# Reading an interface one substitution at a time: a nanobody on interleukin-3

The target is interleukin-3 from Microchiroptera, a group of bats; the sequence shown may be one domain of it. Interleukin-3 is a cytokine that stimulates blood-forming cells.

Target sequence: MSSLPVLHVLLLLLALHAPRAQGQPLRTQSTENYDNIIEEIMGILNESTVPPEQHTMDPNEIPVLMEGNLWLNLDAFLNATNNFKEKGMKIKANLEKFKQLLPTPTSEEKTIDINGWHDFQKKLTMYLARLKQSGWF

The binder is a nanobody, a single antibody domain that reaches its target mainly through three loops, CDR1, CDR2 and CDR3. Residues are numbered sequentially along each chain.

Starting binder sequence: QVQLVESGGGLVQAGGSLRLSCTASGRTSEIRFTAWFRQAPGKEREFLATVNYRKDEQYYMDSVKGRFTISRDKGKNTVYLQMDSLKPEDTAVYYCTALISRSTNDTYWGQGTQVTVSS

Co-folded model of the target and the binder:
């Protein structure tokens, strides 16, 4: 129905996929091109050759990444960037631009755990795919 | 307590289509998510798409969004992966997995089905 994201602010339930937070006011919109920001992060994540991988990703992490609170998971990724030197600093600068876009959380929820660079790379890739599909930008 | 059986893999020319099936048996009422992964030779296992049973919502990685569709037959405990516009890069073993979300988060895997896309 409406293509513009509308939170329940107007009591519209159409927006189950709406980018607006539940009851949170819309942030002043940035002039950032968020798709380009994601591409930039992905470029940084893919700079290393694909390392030999543990052959399993834990499917139990799928719900946290795909259903968990976008702001809380973003914050967890931002905190994890502190462990990755120059790459972490570049990723952090780009990821922080999403904090002003996303609604702040109304409750505490489980967030992802991040164990090392390779784990960070895989999980952030999944998170960014979800963020692109979220409709917040 | 859940068994998954995959089918529908095979050889197909680039640009073609395949539909993979993942049929669950056993305690299927406890399944919360079903997901598709793939693994190409020499590469890590890659998450592709998932369907949430309770919310009936689907999520796709960018590499397959627009080409692949995950869907569910509500009555047959079967999840499908419709794969269109196939490319040689899609050549891999495709796996389904089911997540049971109870007091312990148990996961179950299918045996895998080979998809080969010729150029």

Every structure and every effect on binding described here is computed, taken from a structure prediction model's assessment of the interface; nothing was measured.

In the starting model, the binder sits across a mixed surface. The target's helices offer greasy residues (P59, I62, P63, M66, M126) alongside charged and polar ones (E67, R130, Q133), and its loops add H55, T56, M57 and K110. From CDR1, binder R32 forms a salt bridge with target E67, while F33 lies against P63 and E67. From CDR2, N52 hydrogen-bonds to E67 and Y59 covers M66 and R130. From CDR3, L99 and T107 touch P59, and the backbone of N105 bonds to N60. Framework residues F37, F47 and W109 add broad hydrophobic contact.

Each mutant below is compared with the running best, which at first is this starting design.

## 1. L to T at position 99

What happens when a greasy CDR3 side chain facing two target prolines becomes smaller and partly polar? With L to T at position 99, the modelled interface improves, and T99 joins the running best. L99 rests on target P59 and P63; T99 keeps only P63. Elsewhere, binder Y59 gains contact with target A129. A likely reading is that the smaller side chain fits this spot better, even with one proline contact fewer.

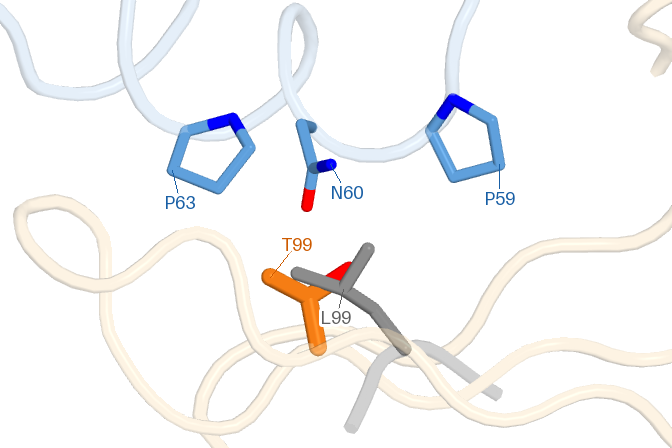
L to T at position 99, with the old side chain gray, the new one orange and target residues P59, N60 and P63 blue. The close-ups each come from a single predicted structure, whose polar contacts are dashed; the text counts only contacts that most of the models share.

## 2. T to A at position 107

Does the hydroxyl of T107, also in CDR3, matter beside target P59 and N60? Apparently not: with T to A at position 107, predicted affinity is higher, and A107 is carried forward. T107 touches P59 and hydrogen-bonds to N60. A107 still touches P59, and its backbone bonds to N60. Nearby, T99 regains P59 and the backbone of D106 also bonds to N60, while N105 loses its packing there. The inference is that a small methyl group is enough here, since the backbone can serve N60.

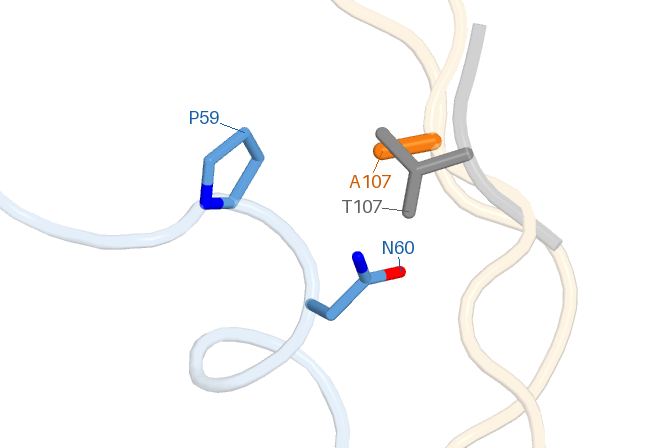
T to A at position 107, shown with target residues P59 and N60.

## 3. Y to A at position 59, with A to K at position 107

Can the binder lose an aromatic ring in CDR2 and take on a positive charge in CDR3 at the same time? For this double mutant, Y to A at position 59 plus A to K at position 107, predicted binding is far weaker, and the running best stays as it is. Before the change, Y59 lies against target M126 and A129, and A107 sits on P59 with its backbone bonded to N60. Afterwards, the model cannot place the binder reliably, so there are no new contacts to read. Losing the ring's hydrophobic surface is a plausible cause, but the two substitutions are not separated, and neither can be blamed alone.

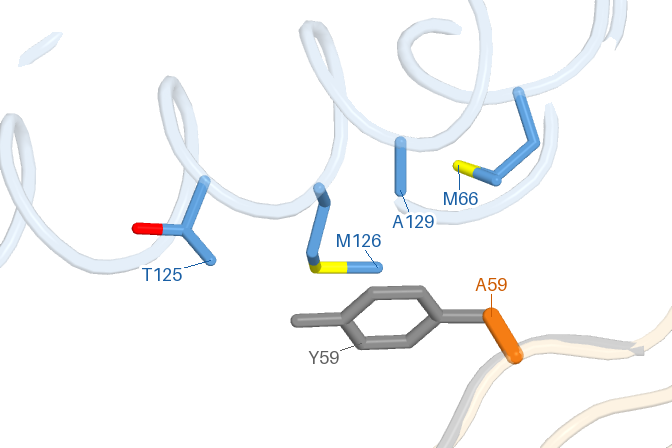
Y to A at position 59, laid onto the earlier design's pose, with target residues M66, T125, M126 and A129.

## 4. E to V at position 57

What does a negatively charged CDR2 residue at the edge of the interface contribute? Computed binding goes up when it is replaced, E to V at position 57, and V57 enters the running best. E57 only grazes target Q133; V57 lightly touches both Q133 and M66. One contact disappears elsewhere, between binder T97 and target P59. The gain probably reflects a small greasy side chain suiting the neighborhood of M66 better than a charged one, though the contacts at this position are slight in both models.

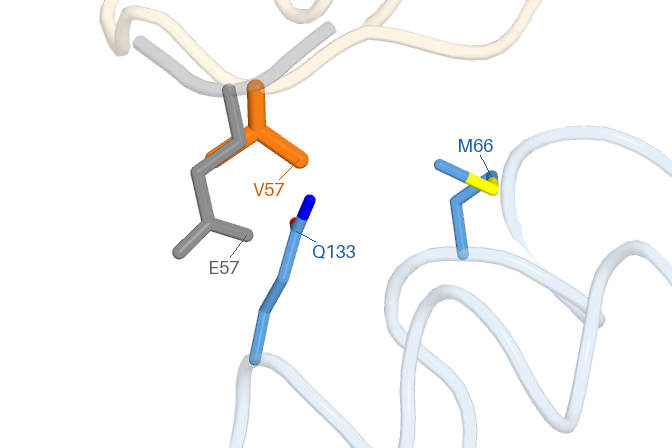
E to V at position 57, shown with target residues M66 and Q133.

## 5. N to T at position 52

Can threonine stand in for the CDR2 asparagine that hydrogen-bonds to target E67? On this background it cannot: with N to T at position 52, the modelled interface deteriorates sharply, and N52 stays. T52 gives up the bond to E67 and rests on M66 instead. The lost polar contact with a charged residue may be part of the cost, but the contacts alone do not account for so large a drop.

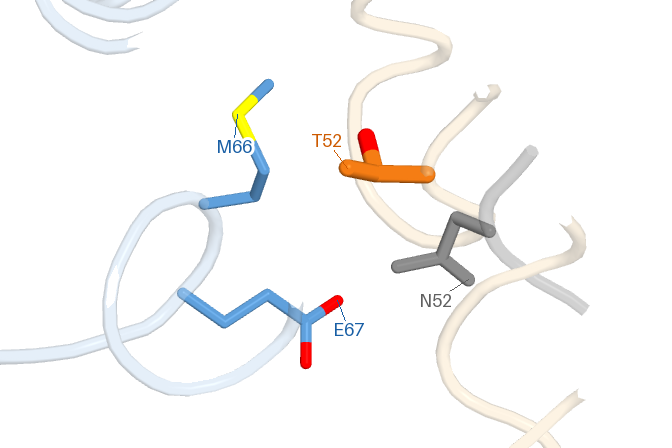
N to T at position 52, shown with target residues M66 and E67.

## 6. T to S at position 99

Position 99 now holds threonine; would serine, which keeps the hydroxyl but lacks the methyl group, do as well? Predicted affinity is lower with T to S at position 99, so T99 remains. In the running best, T99 touches both target prolines, P59 and P63, whereas S99 reaches only P63. Together with the earlier leucine, this suggests that an intermediate size suits the position: leucine is larger than needed, serine too small.

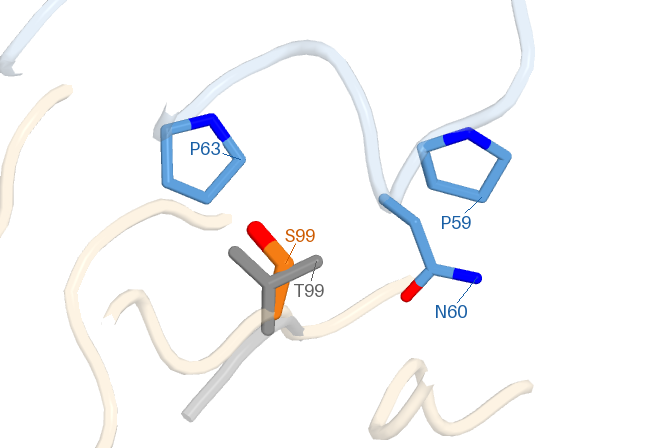
T to S at position 99, shown with target residues P59, N60 and P63.

## 7. T to S at position 104

What if the same small trim is made further along CDR3? With T to S at position 104, predicted binding is essentially unchanged, and the running best is kept. Neither T104 nor S104 has a lasting contact with the target, which fits the flat result: the change happens where little is at stake.

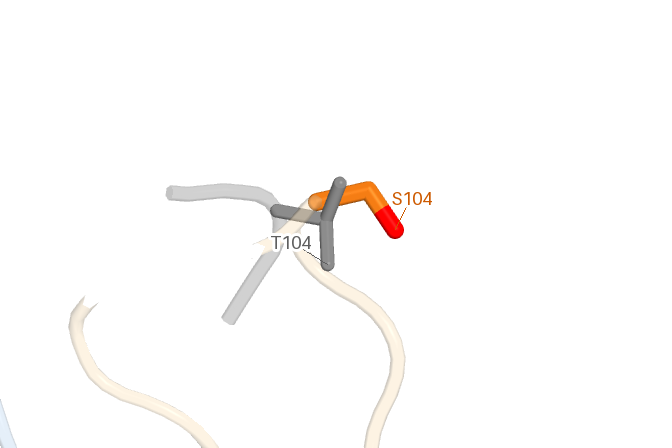
T to S at position 104, where no target residue is close enough to be drawn.

## 8. N to I at position 105

Would a greasy side chain serve better than asparagine near target N60 and K110? It does not; N to I at position 105 makes the modelled interface worse, and N105 stays. Both side chains only brush N60 and K110. The visible loss is elsewhere, where binder E46 gives up its hydrogen bond and its packing with target H55. A hydrophobic side chain beside two polar target residues is a reasonable suspect, but the contacts do not show how it would disturb E46.

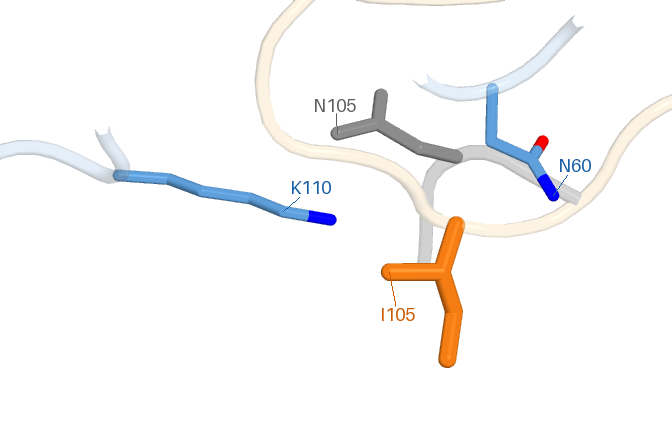
N to I at position 105, shown with target residues N60 and K110.

## 9. F to V at position 33, with N to T at position 52

What if threonine returns at position 52, this time with a smaller CDR1 neighbor? In this double mutant, F to V at position 33 plus N to T at position 52, the modelled interface improves, and both substitutions are carried forward. V33 keeps target I62, P63 and E67 and gives up only M66. T52 again lacks the hydrogen bond to E67, but now rests on both M66 and E67. Around them, V57 gains firmer contact with R130 and Q133, and the backbone of Q58 bonds to Q133. There are losses too: E46 to H55, M61 to K122, and T99 to P59.

The N to T substitution was harmful beside F33, so its effect depends on its surroundings. Perhaps the smaller V33 lets T52 settle better, but F to V was not tried alone, and the credit belongs to the pair.

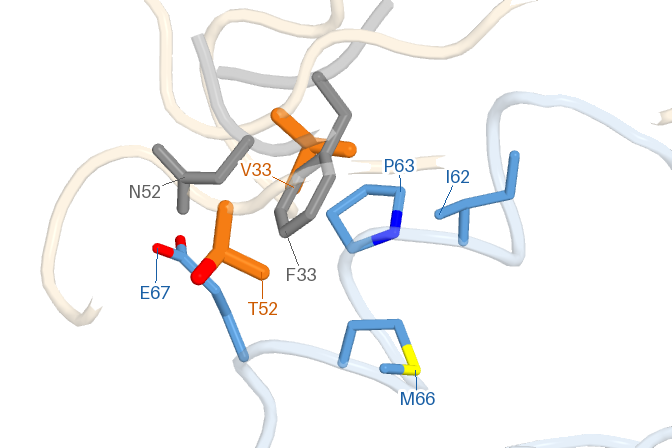
F to V at position 33 and N to T at position 52, shown with target residues I62, P63, M66 and E67.

## 10. V to I at position 57

Does one more carbon help V57 against target R130 and Q133? Predicted affinity stays level with V to I at position 57, and V57 is retained. I57 touches the same two residues. The backbone bond from binder N105 to target N60 is absent from this model, with no visible penalty. Both side chains are branched and hydrophobic, which probably explains why they are interchangeable.

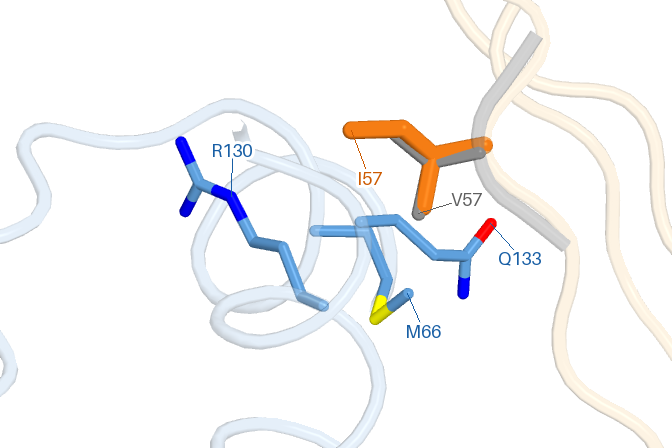
V to I at position 57, shown with target residues M66, R130 and Q133.

## 11. V to R at position 57

And if the same position carries a long, positively charged side chain? Computed binding goes down with V to R at position 57, so the running best does not change. R57 has no lasting contact with the target, where V57 touches R130 and Q133, and the backbone bond from Q58 to Q133 goes as well. New contacts from Y59 to M66 and from T97 to P59 do not make up for this. Repulsion between R57 and target R130, both positive, is a likely contributor.

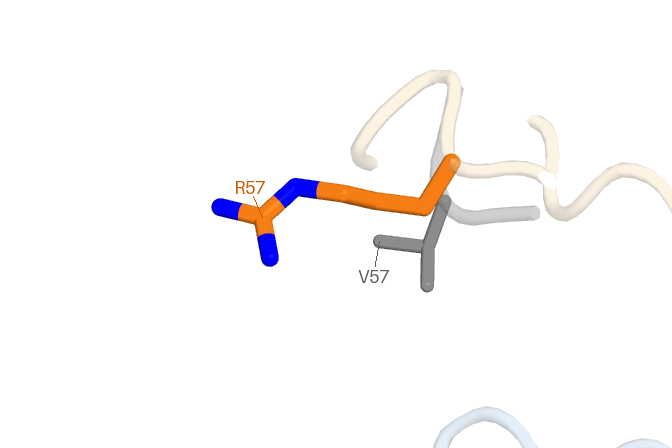
V to R at position 57, with the old binder laid onto the new pose and no target residue close enough to be drawn.

## 12. Y to F at position 53

Is the hydroxyl of this CDR2 tyrosine doing any work? The prediction shows no real difference for Y to F at position 53, and Y53 stays. Either ring just reaches target E67. With so little contact, removing the hydroxyl would be expected to matter little.

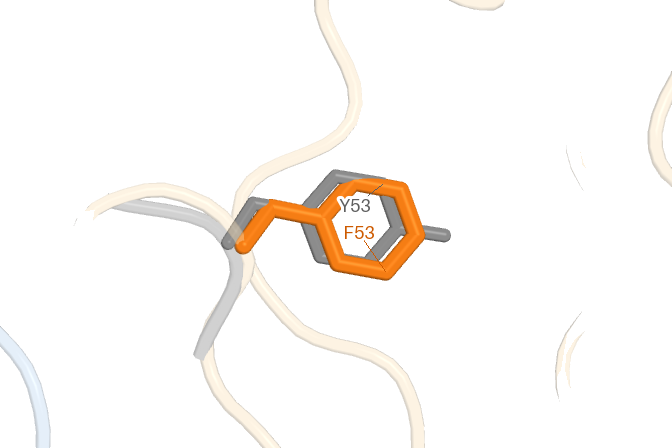
Y to F at position 53, where no target residue is close enough to be drawn.

## 13. D to E at position 106

Does the length of an acidic side chain matter next to target N60? With D to E at position 106, the modelled interface holds steady, and D106 is kept. Both residues touch N60 only lightly. Binder R102 picks up a contact with target V64, without a visible benefit. The charge is the same and the contact equally slight, so a neutral result is unsurprising.

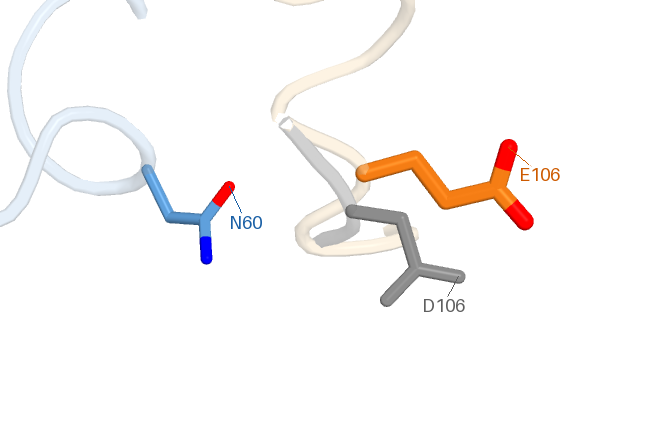
D to E at position 106, shown with target residue N60.

## 14. D to I at position 106

Then does the charge itself matter there? Seemingly not: D to I at position 106 leaves predicted binding about where it was, and the running best stands. I106 grazes N60 just as D106 does. The backbone bond from N105 to N60 disappears, again without a clear cost. The side chain at 106 probably lies too far out to have much influence.

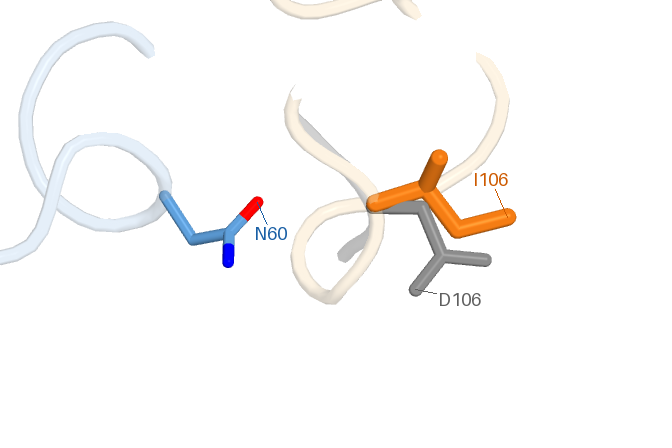
D to I at position 106, shown with target residue N60.

## 15. V to I at position 57, with Q to K at position 58

Can Q58 become lysine when its link to the target runs through the backbone? In the double mutant, V to I at position 57 plus Q to K at position 58, computed binding neither rises nor falls appreciably, and neither substitution is adopted. I57 keeps R130 and Q133, and the backbone of K58 still bonds to Q133. That bond does not need a particular side chain, which may be why lysine is tolerated.

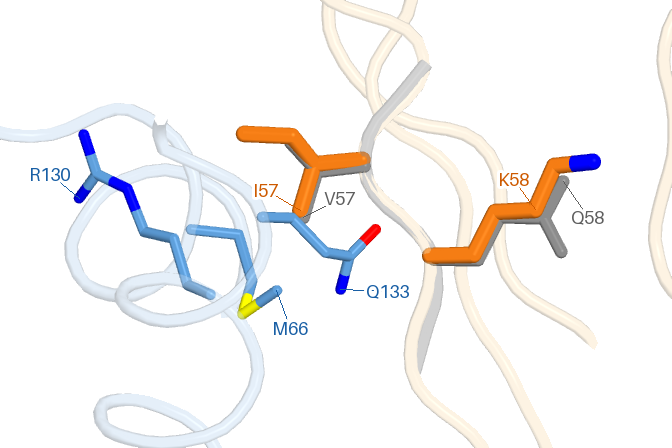
V to I at position 57 and Q to K at position 58, shown with target residues M66, R130 and Q133.

## 16. T to Y at position 50

Would a large aromatic ring gain more from target I62 than a small CDR2 threonine does? The answer is a steep loss: with T to Y at position 50, predicted binding is far weaker, and T50 stays. T50 rests on I62, but with Y50 the model finds no dependable placement for the binder. The likeliest reason is size, a bulky ring where the running best holds a small side chain.

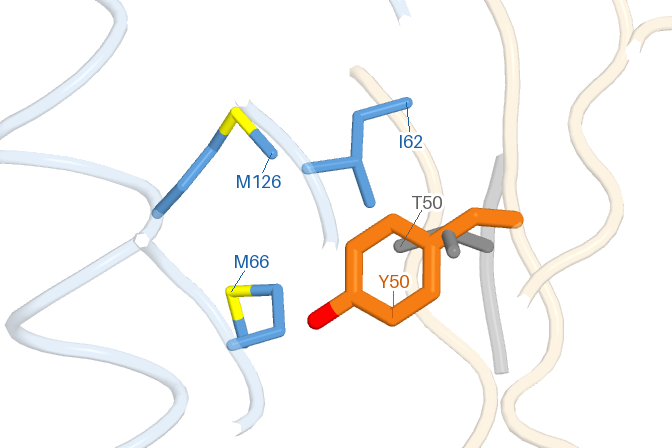
T to Y at position 50, shown with target residues I62, M66 and M126.

## 17. R to K at position 32

Does CDR1 need arginine opposite target E67, or will any positive charge do? Predicted affinity is about the same with R to K at position 32, and R32 is kept. R32 packs against E67, while K32 only skims it; R102 gains a contact with V64. Both side chains are positive, so either should suit a negatively charged neighbor.

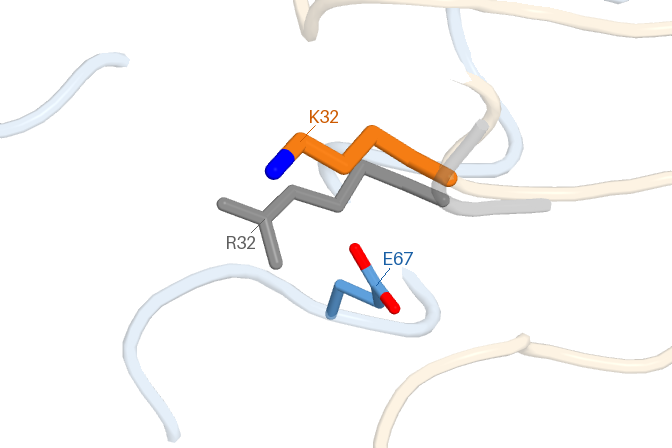
R to K at position 32, shown with target residue E67.

## The overall best

The overall best is the running best from the ninth mutant. It carries five substitutions: F to V at 33, N to T at 52, E to V at 57, L to T at 99 and T to A at 107. Its predicted binding is far stronger than the starting design's, and the model places it with confidence.

Final binder sequence: QVQLVESGGGLVQAGGSLRLSCTASGRTSEIRVTAWFRQAPGKEREFLATVTYRKDVQYYMDSVKGRFTISRDKGKNTVYLQMDSLKPEDTAVYYCTATISRSTNDAYWGQGTQVTVSS

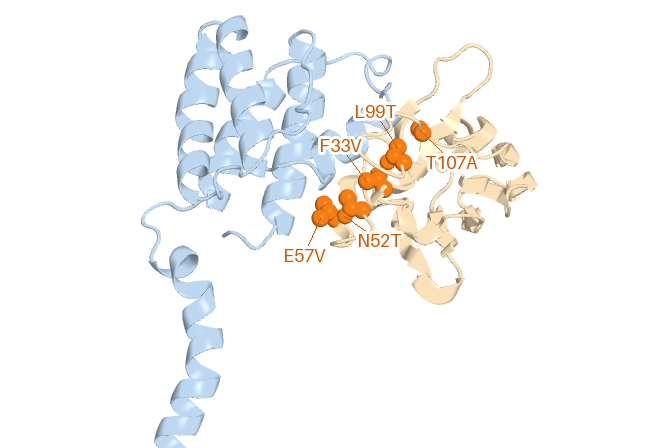
The whole final complex, with the target pale blue, the binder pale orange and the side chains that differ from the start as orange spheres.

## What this target wants from a binder

The predictions favor small or medium side chains where the loops meet the helices. At 99, threonine does better than either leucine or serine. At 107, alanine is enough beside P59, with the backbone serving N60. At 50, keep threonine against I62 and avoid tyrosine.

Treat 33 and 52 as a pair. Valine and threonine work together near I62, P63, M66 and E67, but threonine at 52 beside F33 is strongly disfavored, and valine at 33 alone is untested.

At 57, near R130 and Q133, choose valine or isoleucine; glutamate and arginine both do worse. At 105, asparagine is preferred over isoleucine near N60 and K110. At 32, a positive charge facing E67 is sensible, and arginine and lysine perform alike.

Y59 covers T125, M126 and A129 in the final model, so its ring is worth keeping, although its removal was tested only together with lysine at 107. That lysine is best avoided too, with the same doubt. Framework residues F37, F47 and W109 supply hydrophobic contact with M57, P59, I62 and M126; they were never varied, so their importance is inferred from position alone.

Positions 53, 104 and 106 tolerate the changes tried, as does 58 when changed alongside isoleucine at 57. They offer freedom for other design goals, but little predicted gain in binding.